# Editing a minibinder against a Streptomyces carrier domain

A leucine on one of the target's helices sits amid the binding site, with charged side chains around the edges. The target is a carrier domain-containing protein from Streptomyces, possibly just one domain of it, and the binder has 88 residues. All structures and binding outcomes here are computed predictions, not laboratory measurements.

Target: MTAAGEVMTETTPLTQERIVRWFADFLAEILDTSPEAIDPTAPLDQLGADSATVLVICARLREDLGARVRPKDVLQHFTAEGVARYLAGPVPAKG

Starting binder: SVLEEMLSLLERLGDKEISNFLESVKNEVSEKQLEEVRKLIIKYAIEIAKRFAELHKKFPVKKIDEELAKDIFEVAFIEALDYVKANN

Predicted structure:
């Protein structure tokens, strides 16, 4: 019942930072580790993500964030930061 | 089962999806390489489906559908093409 204090807006824009955080949380669950252990600049396969993980990522990005991606988009950017930058598009870096 | 559903979708869609991917690169690789890619797409798609079914047990997705099956073939194609190009 106290979740309202942590979420300032219900329709947060799909930013690079939000997507990177989504990746950290999700990969931490899949790899049974903490979000802080997820290096967003590390290649996804070095973090332990395989092809099946990429498929779950694509499905969950659609389900959780409304982001439509193809596996090639994820594979071509190789890192959580790269995918997040691709999905956020040409958004000014000033956060 | 999730695996049975996925394998059924792969079988139904496979001829079209594989043909489309092979057509997209027919001018970039030899005919012998194309045949190797075709065989590897099938092999990798099955392997990916097995791994997906394992992951799905803890991290379910909302639906197992044709879009997911098409995504499996795309991943299998990328990996097959990379392998063949690296191991000419």
């Amino acid at each position: 019942m106290t979740a309202a204090g942590e979420v300032m807006t219900e329709t947060t824009p799909l930013t690079q930072e939000r997507i990177v955080r989504w990746f950290a949380d999700f990969l931490a669950e899949i790899l049974d580790t903490s979000p802080e252990a997820i290096d967003p600049t590390a290649p996804l396969d070095q973090l332990g993500a395989d092809s099946a993980t990429v498929l779950v990522i694509c499905a969950r990005l659609r389900e959780d964030l409304g982001a439509r991606v193809r596996p090639k988009d994820v594979l071509q950017h190789f890192t959580a930061e790269g995918v997040a930058r691709y999905l956020a598009g040409p958004v000014p870096a000033k956060g | 089962s999730v695996l049975e559903e996925m394998l059924s979708l792969l079988e139904r869609l496979g001829d079209k999806e594989i043909s489309n991917f092979l057509e997209s690169v027919k001018n970039e690789v030899s005919e012998k390489q194309l045949e190797e890619v075709r065989k590897l797409i099938i092999k990798y798609a099955i392997e990916i489906a097995k791994r997906f079914a394992e992951l799905h047990k803890k991290f379910p997705v909302k639906k197992i559908d044709e879009e997911l099956a098409k995504d499996i073939f795309e991943v299998a194609f990328i990996e097959a093409l990379d392998y063949v190009k690296a191991n000419n």

Each variant is compared with the working design, the best so far. Edited positions always belong to the binder.

## F to I at position 52, P to T at 60, I to D at 78

Problem: What happens when helix 2 loses a ring, the following loop a proline, and helix 3 a hydrophobic side chain?

Solution: Predicted binding is about the same, so the working design stays. Binder I52 keeps target L55 and V56 and adds A52. Binder T60 loses the backbone hydrogen bond to target R60, and D78 only grazes target K72.

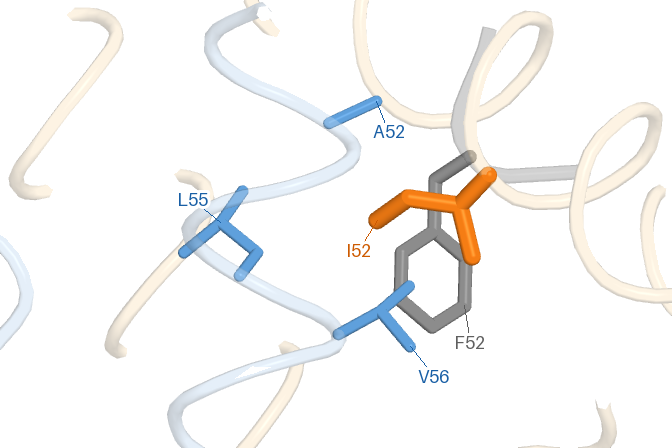
F to I at position 52 beside target A52, L55 and V56, with the old side chain gray, the new orange and the target blue. In every panel, a dashed line is a polar contact in that particular model; the discussion ignores those that don't recur across predictions.

## K to R at position 63, E to D at 67

Problem: Do charge-preserving edits in the loop and helix 3 matter?

Solution: This is an equally good predicted binder, and is not kept. Binder R63 gains a backbone hydrogen bond to target E63, while the shorter D67 loses the salt bridge to target R68.

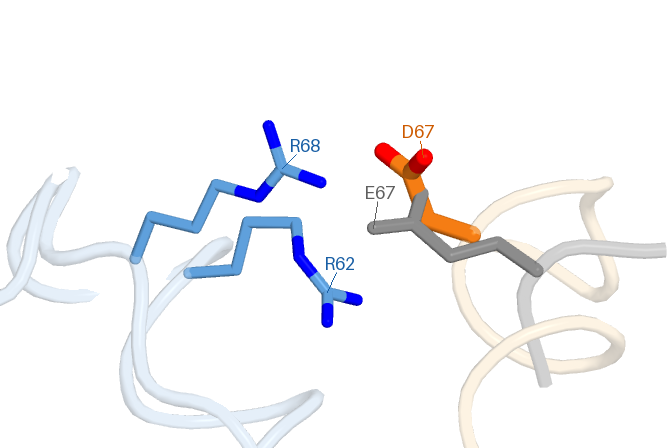
E to D at position 67, with target R62 and R68.

## F to Y at position 52, E to K at 79

Problem: What about a hydroxyl on helix 2 and a reversed charge on helix 3?

Solution: Predicted binding hardly moves, and neither edit stays. Binder Y52 lies against target L55 and V56 as phenylalanine did. Binder K79 gives up the hydrogen bond to target S51, which seems dispensable here.

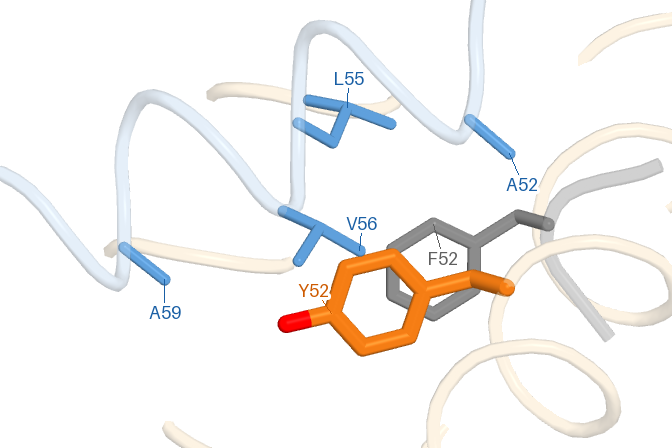
F to Y at position 52, with target A52, L55, V56 and A59.

## V to I at position 37

Problem: Does an extra carbon on helix 2 count?

Solution: The variant is a comparable predicted binder and is set aside. Neither side chain makes lasting contact with the target.

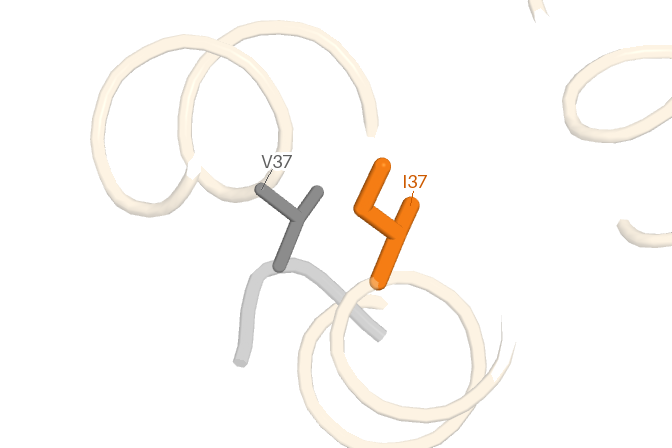
V to I at position 37, with no target residue near enough to draw.

## E to D at position 67

Problem: What does shortening this helix 3 acid do alone?

Solution: Predicted binding stays level, and the working design stands. Binder D67 has no stable target contact, so the lost salt bridge to target R68 apparently contributes little in this design.

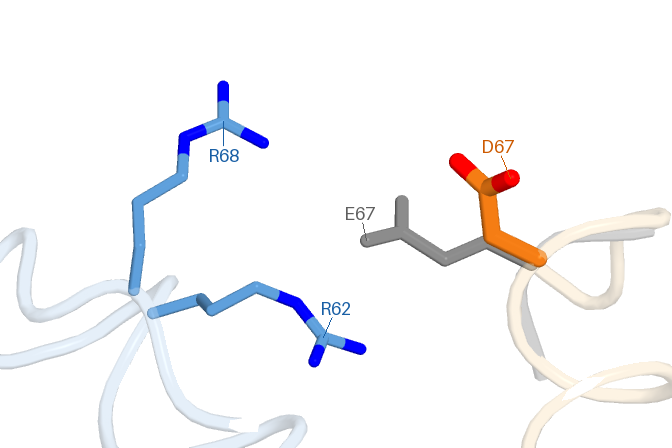
E to D at position 67, near target R62 and R68.

## V to P at position 2, E to D at 74

Problem: How does a proline opening helix 1 combine with a shorter acid on helix 3?

Solution: The result is a better predicted binder and becomes the working design. Position 2 stays clear of the target. Binder D74 still touches target K72 but loses R70 and the hydrogen bond to K72's backbone. Target R62 switches its salt bridge from binder D71 to E67. These contacts do not explain the gain.

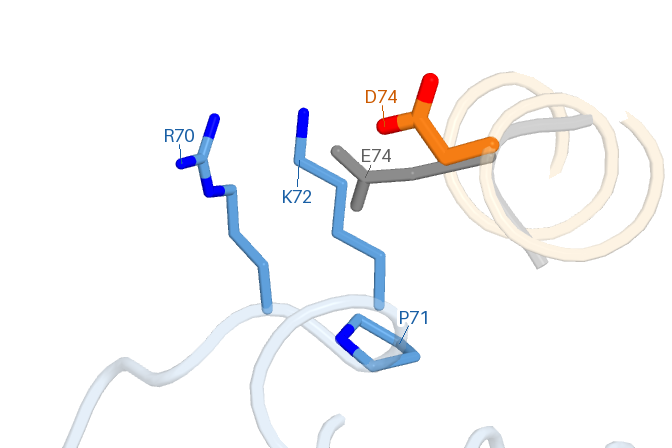
E to D at position 74, with target R70, P71 and K72.

## P to V at position 60, D to N at 74, E to R at 79

Problem: What follows from replacing the loop proline and two helix 3 acids?

Solution: This is a poorer predicted binder and is dropped. Binder V60 keeps the backbone hydrogen bond to target R60, but N74 leaves target K72 and R79 leaves target S51. Losing negative charge near the target's basic residues may be responsible.

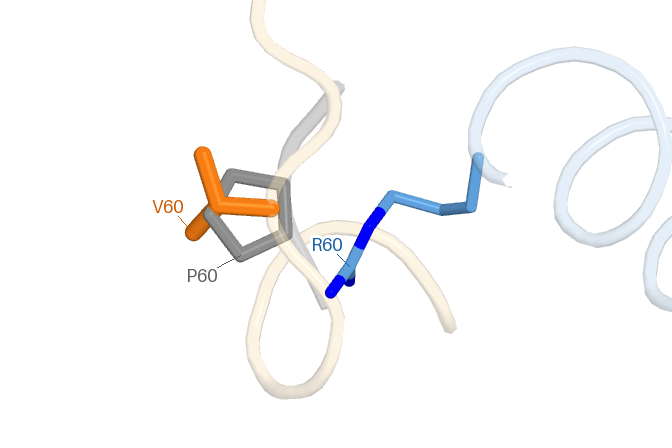
P to V at position 60, with target R60.

## F to Y at position 59, D to R at 71, D to Q at 74

Problem: How does the binder fare with a loop tyrosine and different charges on helix 3?

Solution: It is a far poorer predicted binder, and is discarded. Previously, binder F59 touched target F26, E29 and I30, while D71 and D74 touched target P71 and K72. The variant cannot be placed reliably, so its contacts are unknown. Repulsion from target R62, R70 and K72 is one possibility.

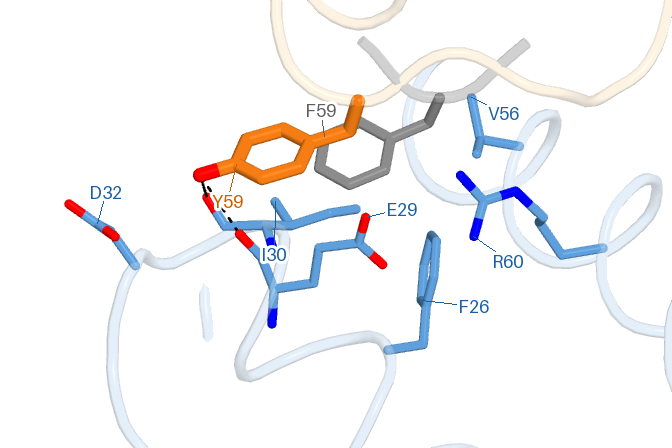
F to Y at position 59, with target F26, E29, I30, D32, V56 and R60.

## R to I at position 51, L to I at 55

Problem: What do two isoleucines on helix 2 bring?

Solution: They make a much poorer predicted binder and are not retained. Binder I51 touches target A52 but cannot replace arginine's salt bridge to D50. Binder I55 keeps target A52, T53 and V56. The missing charge pair is a plausible cause, though isoleucine's branching could also matter.

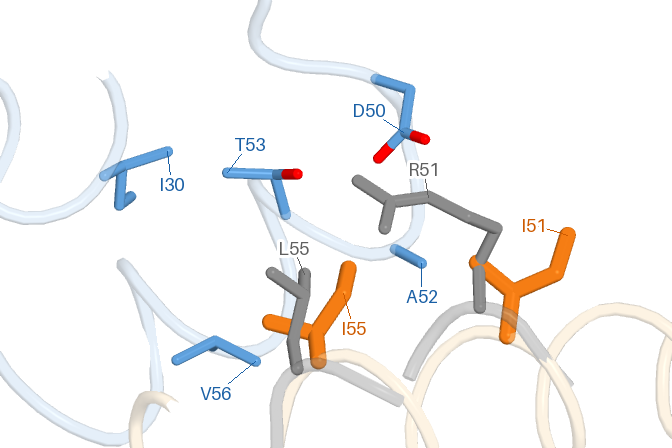
R to I at position 51 and L to I at 55, with target I30, D50, A52, T53 and V56.

## V to L at position 75

Problem: What does a longer hydrophobic side chain do on helix 3?

Solution: It gives a better predicted binder, the new working design. In the preceding design, the valine touched only target L75. The leucine instead reaches target S51, V54, L55 and P71, and binder F52 and L68 regain target L55. Leucine probably fills this largely nonpolar patch more fully.

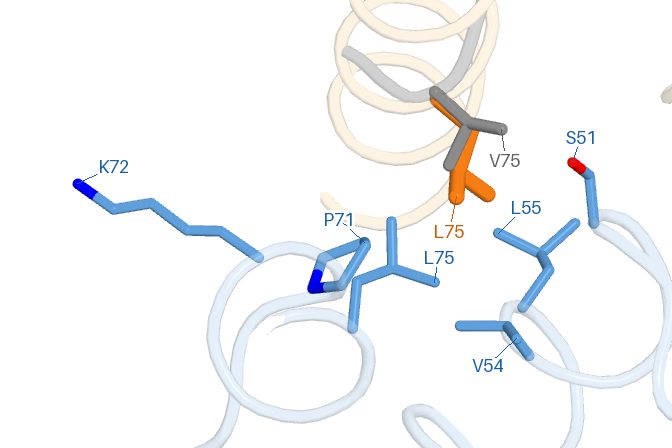
V to L at position 75, with target S51, V54, L55, P71, K72 and L75.

## I to T at position 48

Problem: How is a smaller, polar residue received on helix 2?

Solution: The variant is a poorer predicted binder, so isoleucine stays. Both residues touch target S51 and A52, so the partners alone give no explanation. Threonine presumably buries less nonpolar surface.

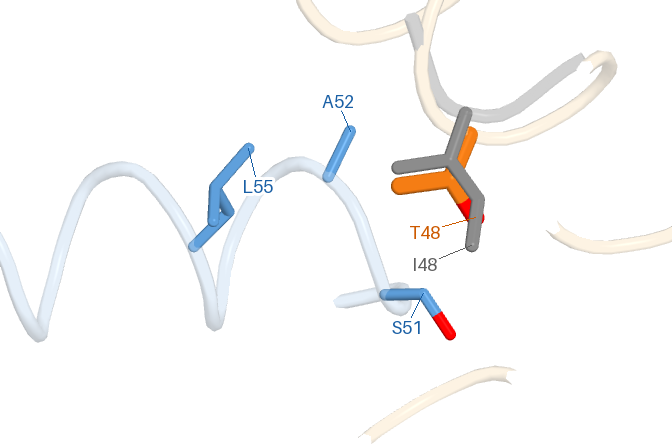
I to T at position 48, with target S51, A52 and L55.

## P to S at position 60, K to N at 63, E to W at 67

Problem: What comes of two small polar loop residues and a tryptophan on helix 3?

Solution: A poorer predicted binder results, and the edits are dropped. Binder S60 keeps the backbone hydrogen bond to target R60, and N63 adds one to target E63. Binder W67 rests on target R68, forfeiting the salt bridge to R62. That loss or a looser loop could be the cost.

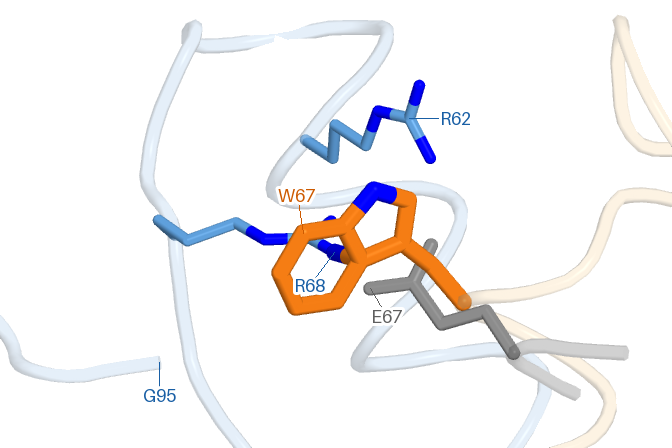
E to W at position 67, with target R62, R68 and G95.

## R to E at position 51, F to I at 52, F to Y at 59

Problem: What if helix 2 reverses a charge and loses a ring while the loop gains a hydroxyl?

Solution: This is a far poorer predicted binder and goes no further. Binder E51 now faces target D50 with a like charge, a likely penalty. Binder I52 trades target V56 for A52, and Y59 leaves target F26 but hydrogen bonds to E29's backbone.

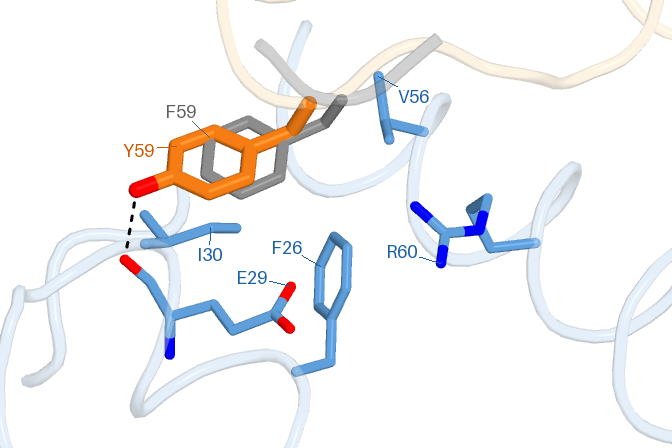
F to Y at position 59, with target F26, E29, I30, V56 and R60.

## V to K at position 61, K to N at 63, L to F at 75

Problem: What happens if the loop's lysine moves and helix 3 gains a ring?

Solution: The variant is a much poorer predicted binder and is rejected. Binder K61 leaves target A59 and brings positive charge near R60, while N63 sits free. The loop's backbone hydrogen bonds to target R60 and E63 vanish. Binder F75 keeps leucine's partners and adds target L75, so suspicion falls on the loop, though crowding remains possible.

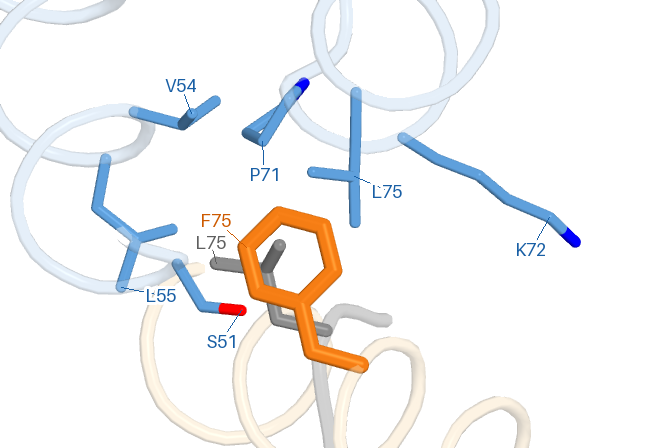
L to F at position 75, with target S51, V54, L55, P71, K72 and L75.

## R to E at position 51, F to I at 59, I to V at 78

Problem: How does an acid on helix 2 fare alongside smaller hydrophobic residues in the loop and helix 3?

Solution: The combination is a poorer predicted binder and is not adopted. Binder E51 again confronts target D50, I59 swaps target F26 for V56, and V78 only brushes target L75. A new salt bridge from binder K58 to target D32 apparently cannot compensate.

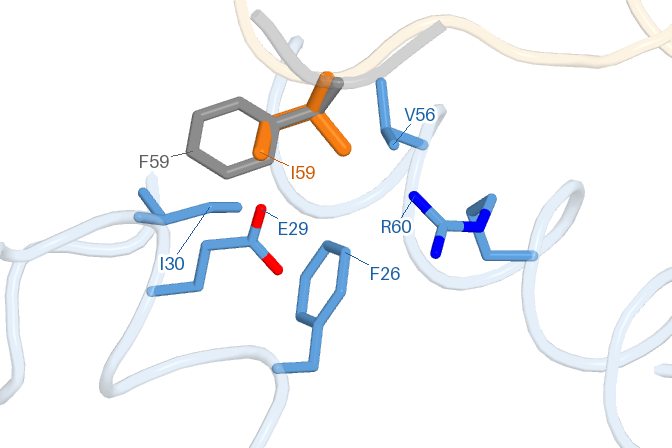
F to I at position 59, with target F26, E29, I30, V56 and R60.

## P to N at position 60, E to D at 67

Problem: What does a loop asparagine do together with the shorter helix 3 acid?

Solution: The pair makes a far poorer predicted binder, and is left behind. Binder N60 loses the backbone hydrogen bond to target R60, although F59 picks one up. Binder D67 loses the salt bridge to target R62. Aspartate was tolerated earlier, but before this bridge existed, so either edit could be responsible.

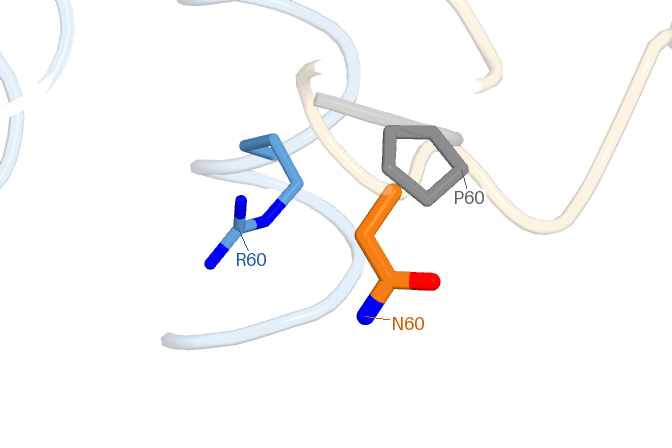
P to N at position 60, with target R60.

## R to N at position 51, V to K at 61, I to S at 72

Problem: What do polar replacements across helix 2, the loop and helix 3 produce?

Solution: They produce a poorer predicted binder, so the working design holds. Binder N51 has no salt bridge to target D50, though S72 still touches target L55. With binder K61 near target R60, the loop's backbone hydrogen bonds again disappear, suggesting repulsion.

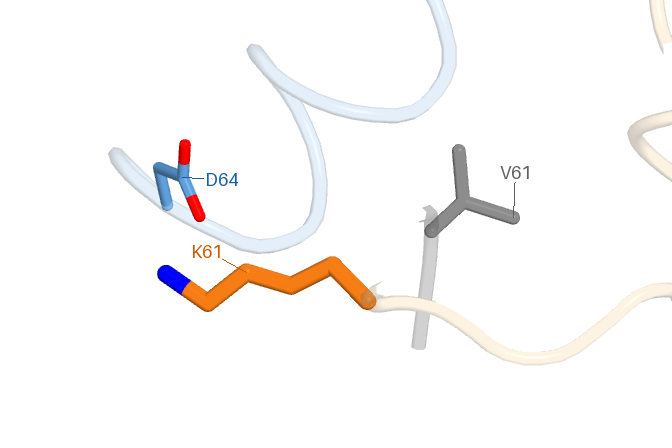
V to K at position 61, with target D64 and the old binder laid onto the new pose.

## F to E at position 59, I to A at 72, D to E at 74

Problem: What if the loop ring becomes an acid while one helix 3 side chain shrinks and another lengthens?

Solution: This is a better predicted binder, and all three edits are kept. Binder E59 retains target F26, E29 and I30 and forms a salt bridge with R60, despite the like charge of E29. Binder A72 still touches target L55. Binder D74 only grazed target P71, whereas E74 rests on it and pairs with R70. Binder K58 also pairs with target D32. The added salt bridges may explain the gain, but no edit is isolated.

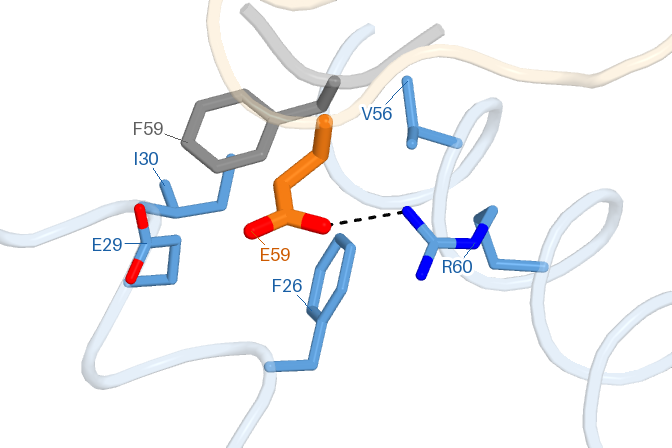
F to E at position 59, with target F26, E29, I30, V56 and R60.

## What this target wants

That last variant is the best overall, a far better predicted binder than the start, with a confidently modelled interface. It carries P2, E59, A72 and L75, and position 74 is back to glutamate.

Final binder: SPLEEMLSLLERLGDKEISNFLESVKNEVSEKQLEEVRKLIIKYAIEIAKRFAELHKKEPVKKIDEELAKDAFELAFIEALDYVKANN

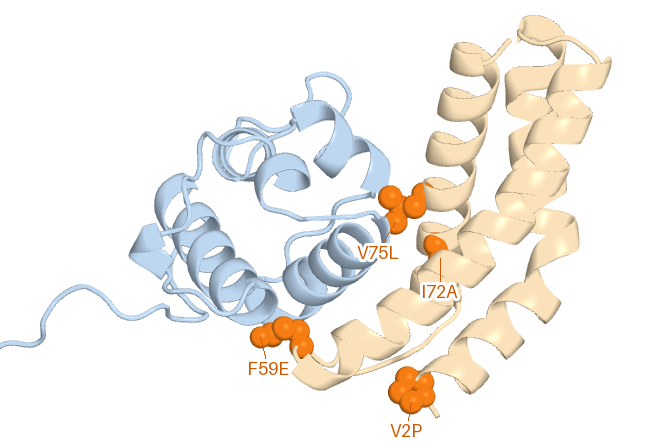
The final complex, with the target pale blue, the binder pale orange and side chains differing from the start as orange spheres.

The predictions favor a hydrophobic center on target S51 through V56 and P71. Single edits support binder leucine over valine at 75 and isoleucine over threonine at 48. Binder F52, L55 and L68 complete the patch, and alanine can serve at 72.

Around it, they favor complementary charges: binder R51 with target D50, K58 with D32, E59 with R60, E67 with R62 and R68, and E74 with R70. They also favor a loop, binder P60, V61 and K62, that keeps backbone hydrogen bonds to target R60 and E63.

On the weaker evidence of combined edits, the predictions argue against replacing binder R51, putting lysine at 61 or tyrosine at 59, or stripping acids from helix 3.